Mutating a nanobody against an archaeal DUF504 protein

The target is a DUF504 domain-containing protein from a Candidatus Woesearchaeota archaeon.

Target sequence: MISIREMLNRIRFDNNLNKEEYMFFYEDRILKSKKSFKFRDIKDFNAFLTIKAGNKAFELPLHRIRKVTRNNKLIWERKNGLQKH

Starting nanobody, numbered sequentially along the chain: QVQLVESGGGVVQPGRSLRLSCAASGSTYGIADMGWYRQAPGKQRELVASIDTDDGSTNYADSVKGRFTISRDNSKNTMYLQMNSLKPEDTAVYYCYAGRWLPVGVTNPDDYNYWGQGTQVTVSS

In silico complex, binder last:
Amino acid sequence: MISIREMLNRIRFDNNLNKEEYMFFYEDRILKSKKSFKFRDIKDFNAFLTIKAGNKAFELPLHRIRKVTRNNKLIWERKNGLQKH
Amino acid sequence: QVQLVESGGGVVQPGRSLRLSCAASGSTYGIADMGWYRQAPGKQRELVASIDTDDGSTNYADSVKGRFTISRDNSKNTMYLQMNSLKPEDTAVYYCYAGRWLPVGVTNPDDYNYWGQGTQVTVSS
């Protein structure tokens, strides 16, 4: 399974991929809430994602992304809970 | 979009059991939790039970602990509520719900829940 960084780079630079097809899922540990965002919400990424949220932005470590879907189908998943690696 | 369809309600005597089912259809990968609310006439809708879709952790209202069990069959996108030792106080319309992973920037999370149509449970002698 490729890394989340490699996946983000493929989506960013491969003109054959439709960026609007991708959703990203993470858990906000402070608010204890499960959140999602689209590739277009990402303003930039290196070690952290900078994500637009309405009129504000925040930074998210790449490690916090738990799932990625393309056209509502799971294509990438970070193991957690009983299967932590 | 997700559609939820409840079934399994009915009329039963006190002390008996019922099993409610909630079948989910559509795109379910964005669902964070699922569960049941109930509403008796003249009362506010209250949470009965919920289950986390990732780790399967459950939460129950105090009034149903030890009597009701929520479970989920991921292969069928179906959730169940096993209701044992039913009491007249359990009489209500039971609603299945599914809560979404919230898009960043959303300020009204209630717009992102899905609800079933409700199924009547009546416990009377």

Every structure and binding outcome here comes from computer prediction, not from laboratory measurement.

The first design mutates the nanobody's aspartate 54 to threonine, in CDR2, and leucine 102 to phenylalanine, in CDR3. Neither has known contacts, since the starting binder cannot be placed reliably on the target. The binder bearing these mutations is predicted to stick worse than the start. Its position is also uncertain, so no contact explains the loss.

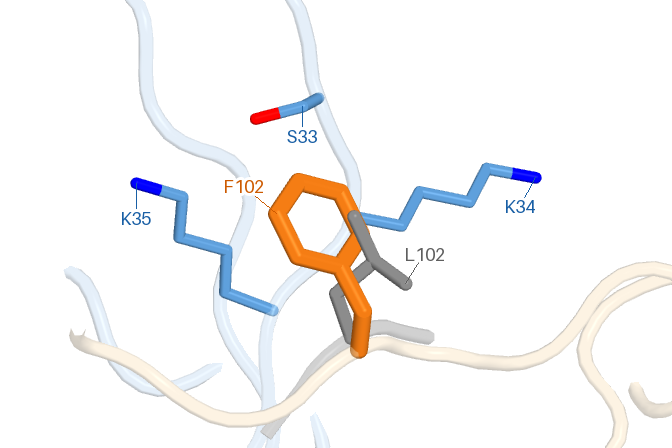
Leucine 102 to phenylalanine near target Ser33, Lys34 and Lys35, with the old side chain gray, the new one orange and target residues blue. Throughout, dashed lines are the polar contacts of just the one model drawn; the text follows the consensus of the predictions, so the two can differ.

Again from the start, leucine 102 goes to tyrosine and proline 103 to serine. This form is expected to grip the target less tightly. It too lacks a dependable pose, leaving the cause open.

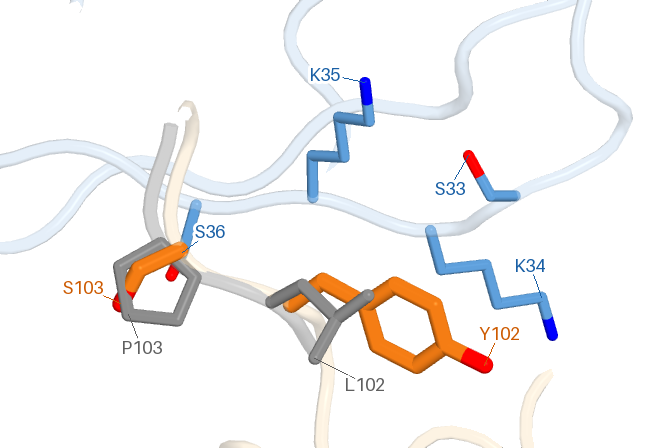
Leucine 102 to tyrosine and proline 103 to serine, near target Lys34, Lys35 and Ser36.

In CDR1 of the starting binder, serine 27 goes to histidine and glycine 30 to alanine. The predictions suggest this binder may well bind more avidly, and it becomes the current lead. A definite pose emerges, with His27 against the target's Asn72 and Ala30 grazing its Phe25. Histidine offers more surface and alanine may stiffen the loop, though either could account for the gain.

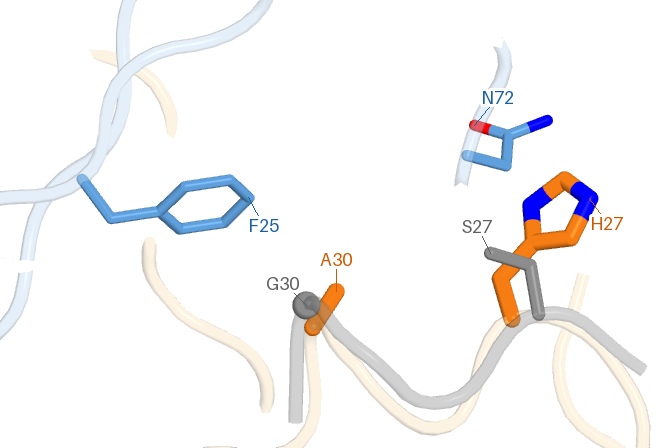
Serine 27 to histidine and glycine 30 to alanine, with target Phe25 and Asn72.

Next, tryptophan 101 goes to isoleucine and valine 104 to lysine. Trp101 rests on the target's Phe25, Tyr26, Lys34 and Lys35. Val104 sits among target Tyr26, Phe37, Ala53 and Phe58, its backbone hydrogen-bonded to that of Ser36. The binder bearing both is predicted to stick far worse than the current lead. It has no reliable pose, plausibly because a broad ring is gone and a charge is pushed into a greasy patch.

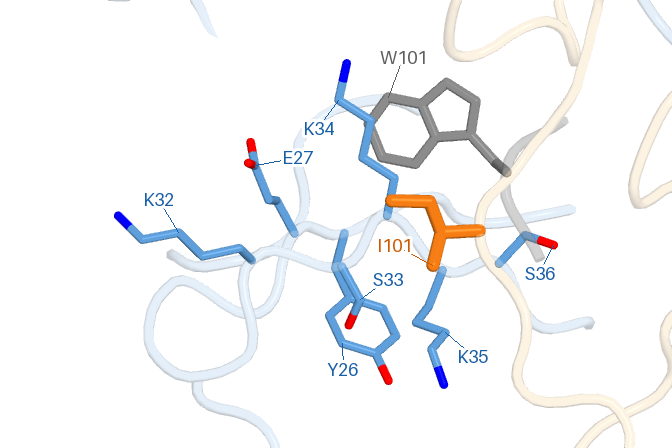
Tryptophan 101 to isoleucine, overlaid on the earlier pose, with target Tyr26, Lys34 and Lys35.

Histidine 27 to arginine is paired with leucine 102 to lysine. His27 touches target Asn72, while Leu102 leans on target Lys35 and forms backbone hydrogen bonds with Lys34 and Ser36, like one strand joining another. This form's modelled grip is less tight. Arg27 still reaches Asn72 and the backbone bonds survive, but the contact with Lys35 passes to the binder's Val104. Two added positive charges probably suit this lysine-rich surface poorly.

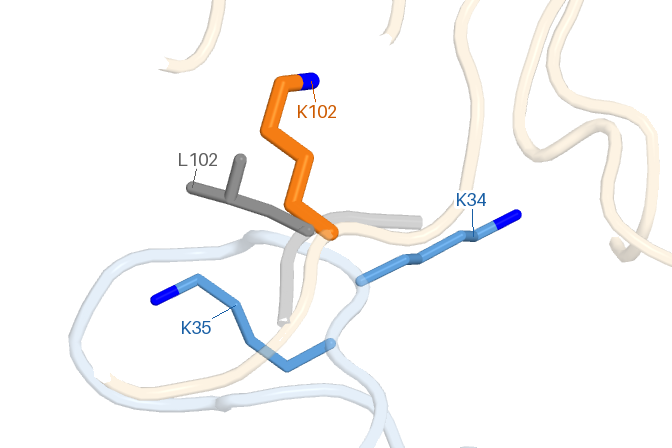
Leucine 102 to lysine, beside target Lys34 and Lys35.

Alanine 32 to valine comes with leucine 102 to asparagine. Ala32 lies against target Lys34 and hydrogen-bonds to it through the backbone, and Leu102 pairs with the same target strand. With these mutations, the binder is expected to bind far less avidly. No clear pose remains. Valine may crowd Lys34, or asparagine may favor the strand shape less than leucine does.

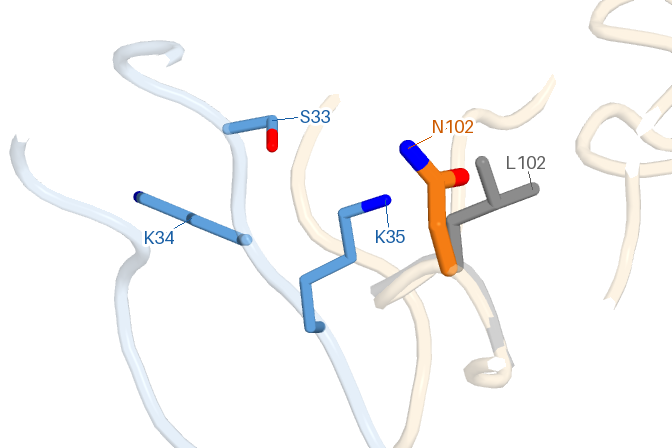
Leucine 102 to asparagine, near target Ser33, Lys34 and Lys35.

The next design takes arginine 100 to leucine and tryptophan 101 to tyrosine. Arg100 only brushes target Met23, while Trp101 covers the patch around Phe25. The binder bearing this pair is predicted to stick better, and becomes the current lead. Leu100 makes no lasting contact. Tyr101 keeps target Phe25, Lys34 and Lys35, trading Tyr26 for Lys67. The smaller ring may fit better, and shedding a positive charge may ease the approach to a basic surface.

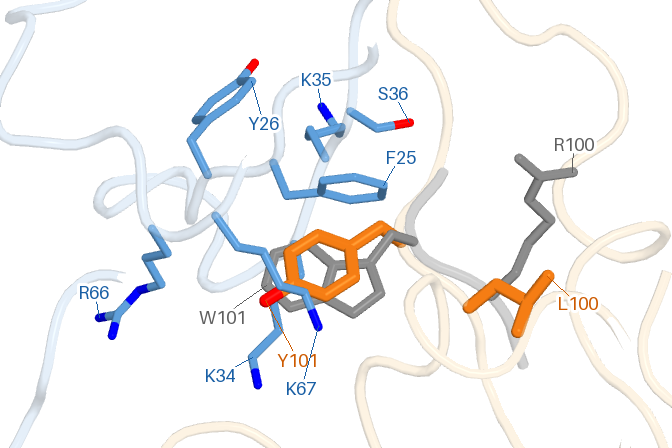
Tryptophan 101 to tyrosine and arginine 100 to leucine, with target Phe25, Lys34, Lys35 and Lys67.

Aspartate 54 and tyrosine 101 each go to phenylalanine. Asp54 forms salt bridges with target Lys34 and Lys67, both also touched by Tyr101. This form is computed to grip less tightly. Phe54 lies against target Arg66 and Asn80, and Phe101 loses Lys67. The binder's Tyr29 also shifts from target Leu74 to Phe25 and Asn72, while His27 leaves Asn72. Perhaps two purely nonpolar rings cannot repay the polar groups they replace.

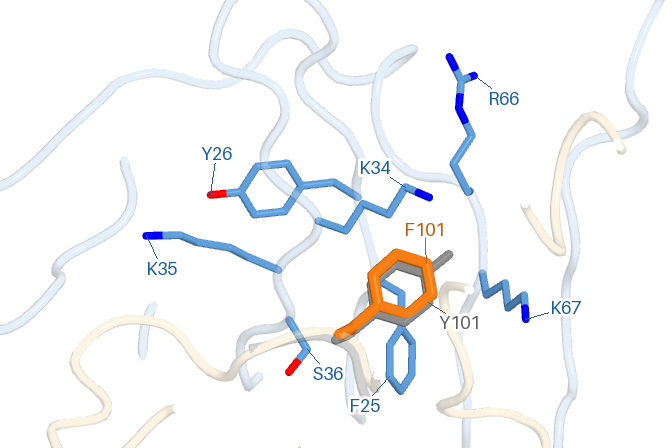
Tyrosine 101 to phenylalanine, among target Phe25, Lys34, Lys35 and Lys67.

Now tyrosine 29 goes to threonine and aspartate 54 to tyrosine. Tyr29 touches target Leu74 and hydrogen-bonds through its backbone to Lys67, and Asp54 holds its two salt bridges. This binder may well bind more avidly, by prediction, and it becomes the current lead. Thr29 keeps the Lys67 bond, nestles against target Asn72 and bonds to its backbone. Tyr54 lies along target Arg66 and Arg78, bonding to the backbone of Arg78. The binder's Ala32 loses its hydrogen bond, but Asp52 gains a salt bridge with Arg66, and Tyr101 now touches and hydrogen-bonds to that arginine too. This network probably outweighs the lost bridges, though neither mutation can claim it alone.

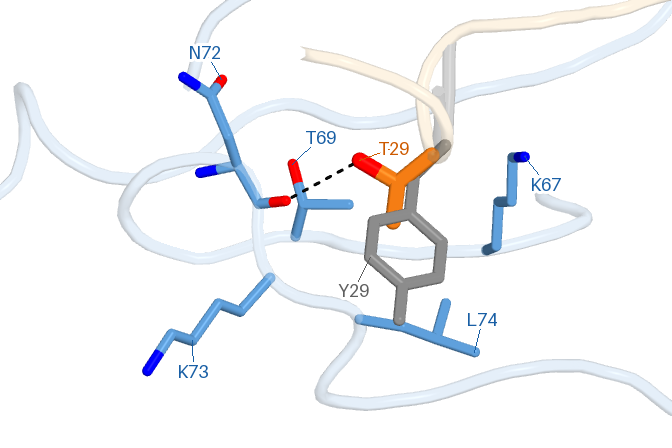
Tyrosine 29 to threonine, with target Lys67, Asn72 and Leu74.

Threonine 29 to tyrosine is combined with proline 103 to glutamate. Thr29 engages target Lys67 and Asn72, and Pro103 just skims Ser36. The binder bearing these is predicted to stick far worse than the current lead. Tyr29 swaps Asn72 for Leu74, and Glu103 meets target Met23 close to the like-charged Asp41. The binder's Asp52 loses its bridge to Arg66, and Tyr54 its packing on Arg78. Charge repulsion and the lost Asn72 bond may both contribute.

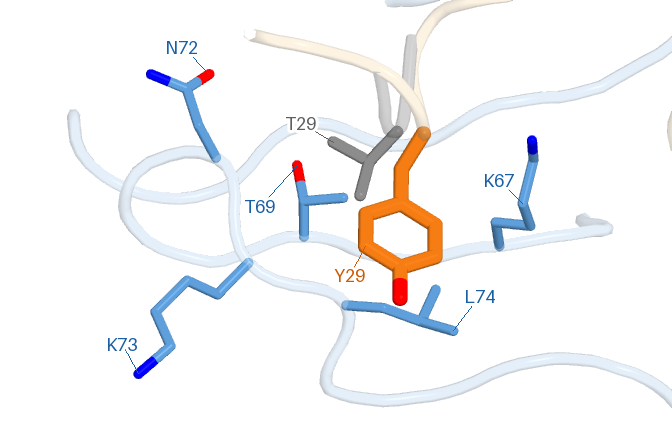
Threonine 29 to tyrosine, with target Lys67, Asn72 and Leu74.

Tyrosine 101 goes to phenylalanine alongside proline 103 to valine. In the current lead, Tyr101 touches target Phe25, Tyr26, Lys34, Lys35, Arg66 and Lys67, against Pro103's light touch on Ser36. This form is expected to grip far less tightly, and its placement becomes uncertain. Phenylalanine lacks the hydroxyl that likely bonds to Arg66, and proline may matter for holding the loop's shape.

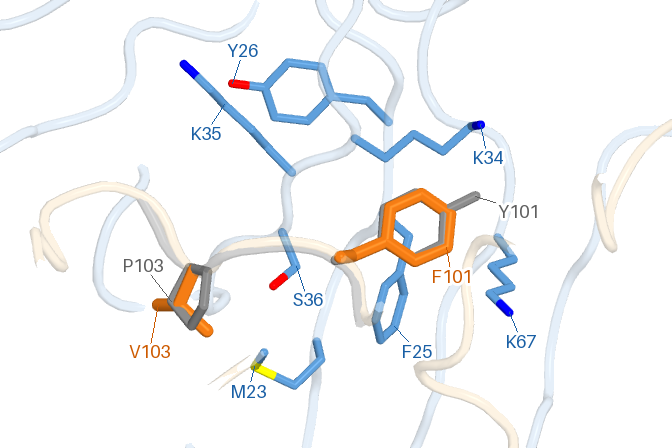
Tyrosine 101 to phenylalanine and proline 103 to valine, with target Met23, Phe25, Lys34 and Ser36.

The same two positions change differently, tyrosine 101 to glutamine and proline 103 to serine. With these, the binder is predicted to bind far less avidly. No trustworthy pose is found. Glutamine can hydrogen-bond but has no ring to lay on target Phe25, and serine probably loosens the loop.

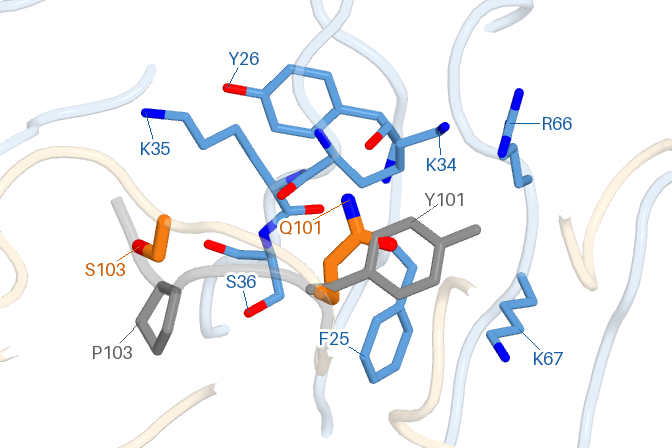
Tyrosine 101 to glutamine and proline 103 to serine, overlaid on the earlier pose, with target Phe25, Ser36 and Arg66.

Aspartate 52 goes to serine and leucine 102 to aspartate. Asp52 forms salt bridges with target Lys34 and Arg66, and Leu102 pairs with the backbone of Lys34 and Ser36. The binder bearing both is computed to stick far worse. Asp102 keeps the backbone bonds, and the binder's Asp33 picks up Lys34. But Ser52 holds nothing steadily, Tyr54 leaves target Arg78, and Tyr101 loses its bond to Arg66. Asp52 seems to organize this corner, and an acid elsewhere does not appear to replace it.

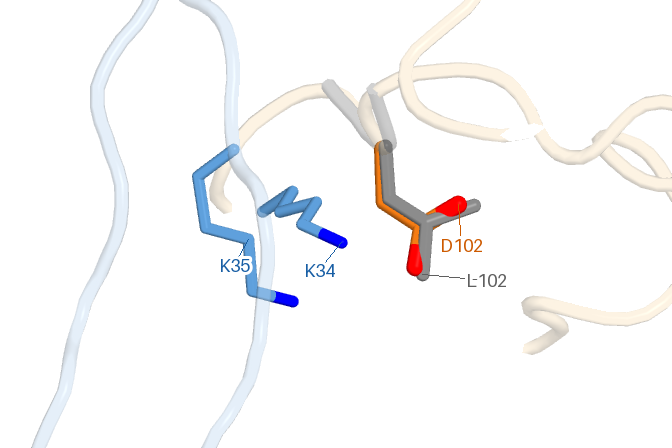
Leucine 102 to aspartate, beside target Lys34 and Lys35.

Tyrosine 54 to methionine joins tyrosine 101 to lysine, changing both rings that touch target Arg66. This form's predicted grip is far weaker, and it finds no settled position. Methionine probably cannot reproduce the bond to Arg78, and lysine would bring a positive charge among the target's own lysines and arginines.

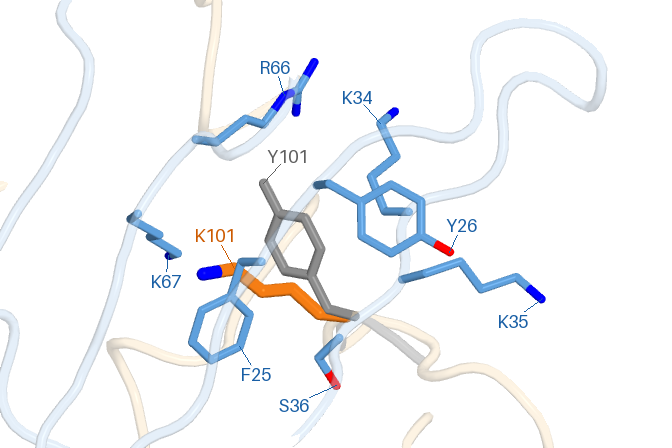
Tyrosine 101 to lysine, overlaid on the earlier pose, with target Lys34, Lys35, Arg66 and Lys67.

Isoleucine 31 goes to tryptophan and tyrosine 101 to phenylalanine. Ile31 makes only glancing contact with target Lys67, which Tyr101 also touches. With these mutations, the binder is expected to bind far less avidly. Trp31 finds no stable partner, and Phe101 retains just Phe25, Lys34 and Lys35. The binder's Thr29, Asp52 and Tyr54 lose their bonds to target Lys67, Arg66 and Arg78 respectively, despite new packing by Tyr54 and Leu102. The added bulk or the missing hydroxyl may be shifting the loops.

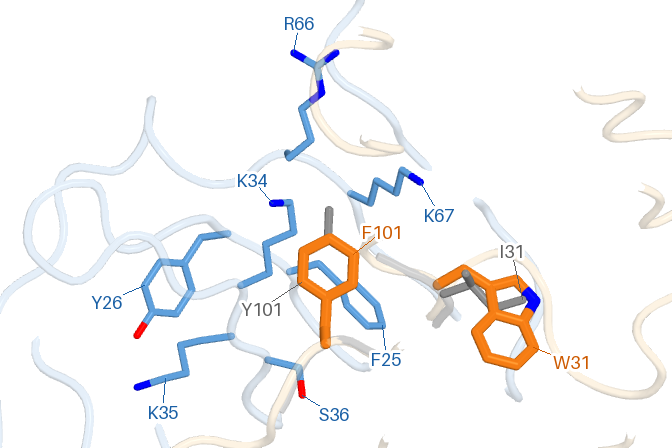
Tyrosine 101 to phenylalanine and isoleucine 31 to tryptophan, with target Phe25, Lys34, Arg66 and Lys67.

Threonine 29 goes to proline and proline 103 to isoleucine. Thr29 bonds to target Lys67 and Asn72, while Pro103 hardly meets Ser36. The binder bearing these is predicted to stick far worse. Pro29 keeps the Lys67 bond but trades Asn72 for Thr69 and Leu74, and Ile103 reaches target Met23. The Asp52 bridge and Tyr101 packing at Arg66 disappear, as does Tyr54's packing on Arg78. This echoes the earlier design mutated at 29 and 103, suggesting that one or both help align the binder.

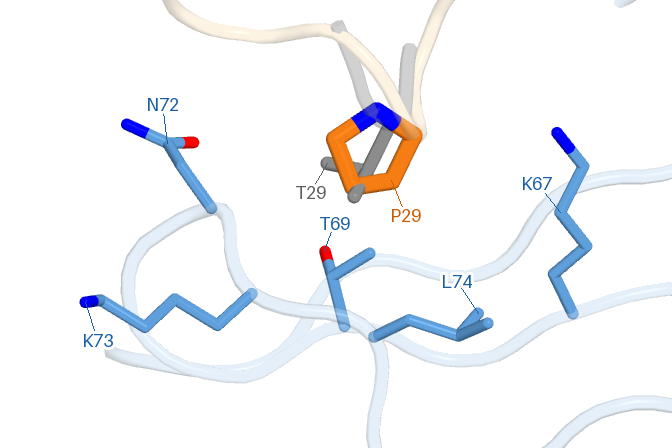
Threonine 29 to proline, with target Lys67, Thr69, Asn72 and Leu74.

Histidine 27 and tyrosine 101 each go to phenylalanine. In the current lead they hydrogen-bond to target Asn72 and Arg66, respectively. This form is modelled as gripping far less tightly. Phe27 touches target Met23 and Asn72, Phe101 loses Tyr26 and Arg66, and Leu102 gains Lys35. Both hydrogen bonds are gone, so ring shape alone seems insufficient at one or both sites.

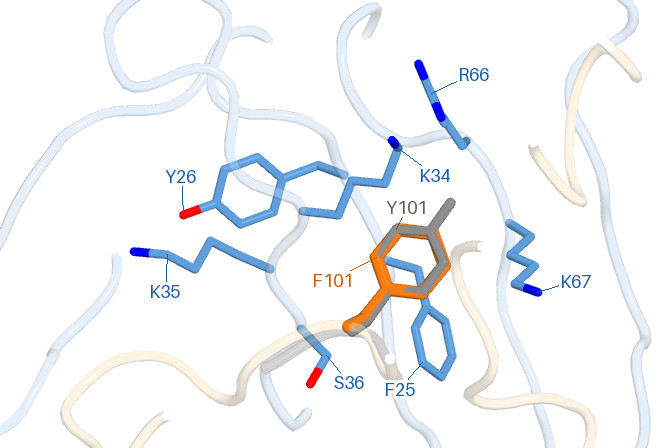
Tyrosine 101 to phenylalanine, with target Phe25, Tyr26, Arg66 and Lys67.

Tyrosine 101 and valine 104 each go to glutamine. Tyr101 covers target Phe25 and its neighbors, and Val104 fills the patch around Phe37 and Phe58. With these, the binder is predicted to bind far less avidly. It cannot be placed with confidence, probably because polar amides are poor substitutes at two hydrophobic anchors.

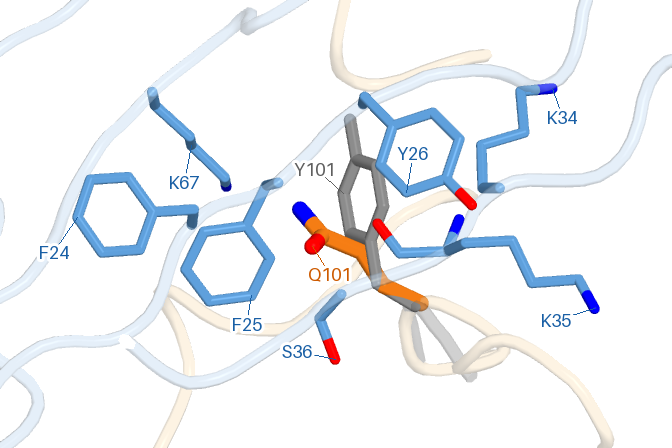
Tyrosine 101 to glutamine, overlaid on the earlier pose, with target Phe25, Tyr26, Lys34 and Lys35.

Tyrosine 54 goes to lysine and leucine 102 to isoleucine. Tyr54 lies along target Arg66 and Arg78, and Leu102 pairs with the backbone of Lys34 and Ser36. The binder bearing these is expected to stick far worse than the current lead. Its pose is unresolved. Repulsion between lysine and the two arginines is a likely cause, though isoleucine's part cannot be separated.

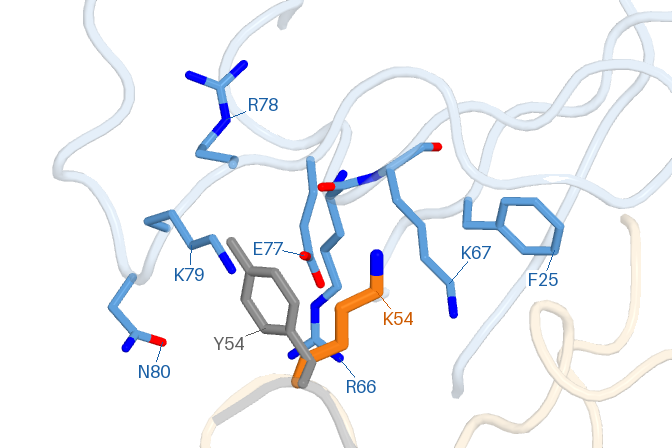
Tyrosine 54 to lysine, overlaid on the earlier pose, with target Arg66, Arg78 and Asn80.

The best design overall carries serine 27 to histidine, tyrosine 29 to threonine, glycine 30 to alanine, aspartate 54 to tyrosine, arginine 100 to leucine and tryptophan 101 to tyrosine. It is predicted to bind far better than the start, with moderate confidence in its interface.

Final sequence: QVQLVESGGGVVQPGRSLRLSCAASGHTTAIADMGWYRQAPGKQRELVASIDTYDGSTNYADSVKGRFTISRDNSKNTMYLQMNSLKPEDTAVYYCYAGLYLPVGVTNPDDYNYWGQGTQVTVSS

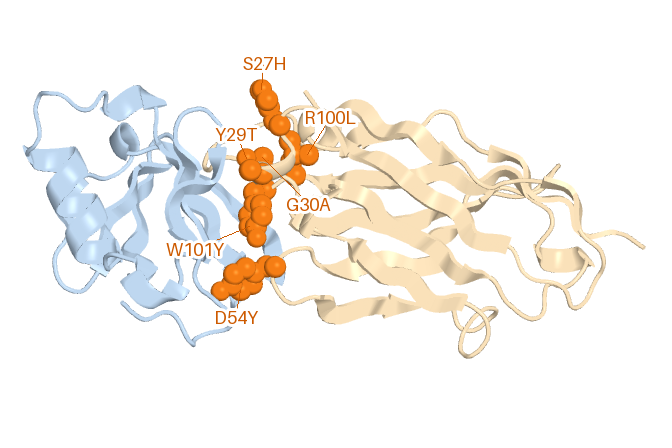
The final complex, with the target pale blue, the binder pale orange and side chains that differ from the start as orange spheres.

The predictions favor a binder whose CDR3 runs along the target's strand at Lys34 to Ser36, with backbone bonds from Leu102 and Val104. Position 104 wants a compact hydrophobic side chain for target Tyr26, Phe37, Ala53 and Phe58. Position 101 wants tyrosine, which both covers Phe25 and bonds to Arg66. In CDR2, they favor an acid at 52 for target Lys34 and Arg66, and tyrosine at 54 along Arg66 and Arg78. In CDR1, they favor hydrogen-bonding His27 and Thr29 at target Asn72, with small alanines at 30 and 32.

They disfavor added positive charge facing this basic surface, an acid near target Asp41, polar groups at 104, phenylalanine in place of hydrogen-bonding rings, and replacing the binder's Leu102 or Pro103. Since every design changes two residues at once, each of these preferences remains an inference.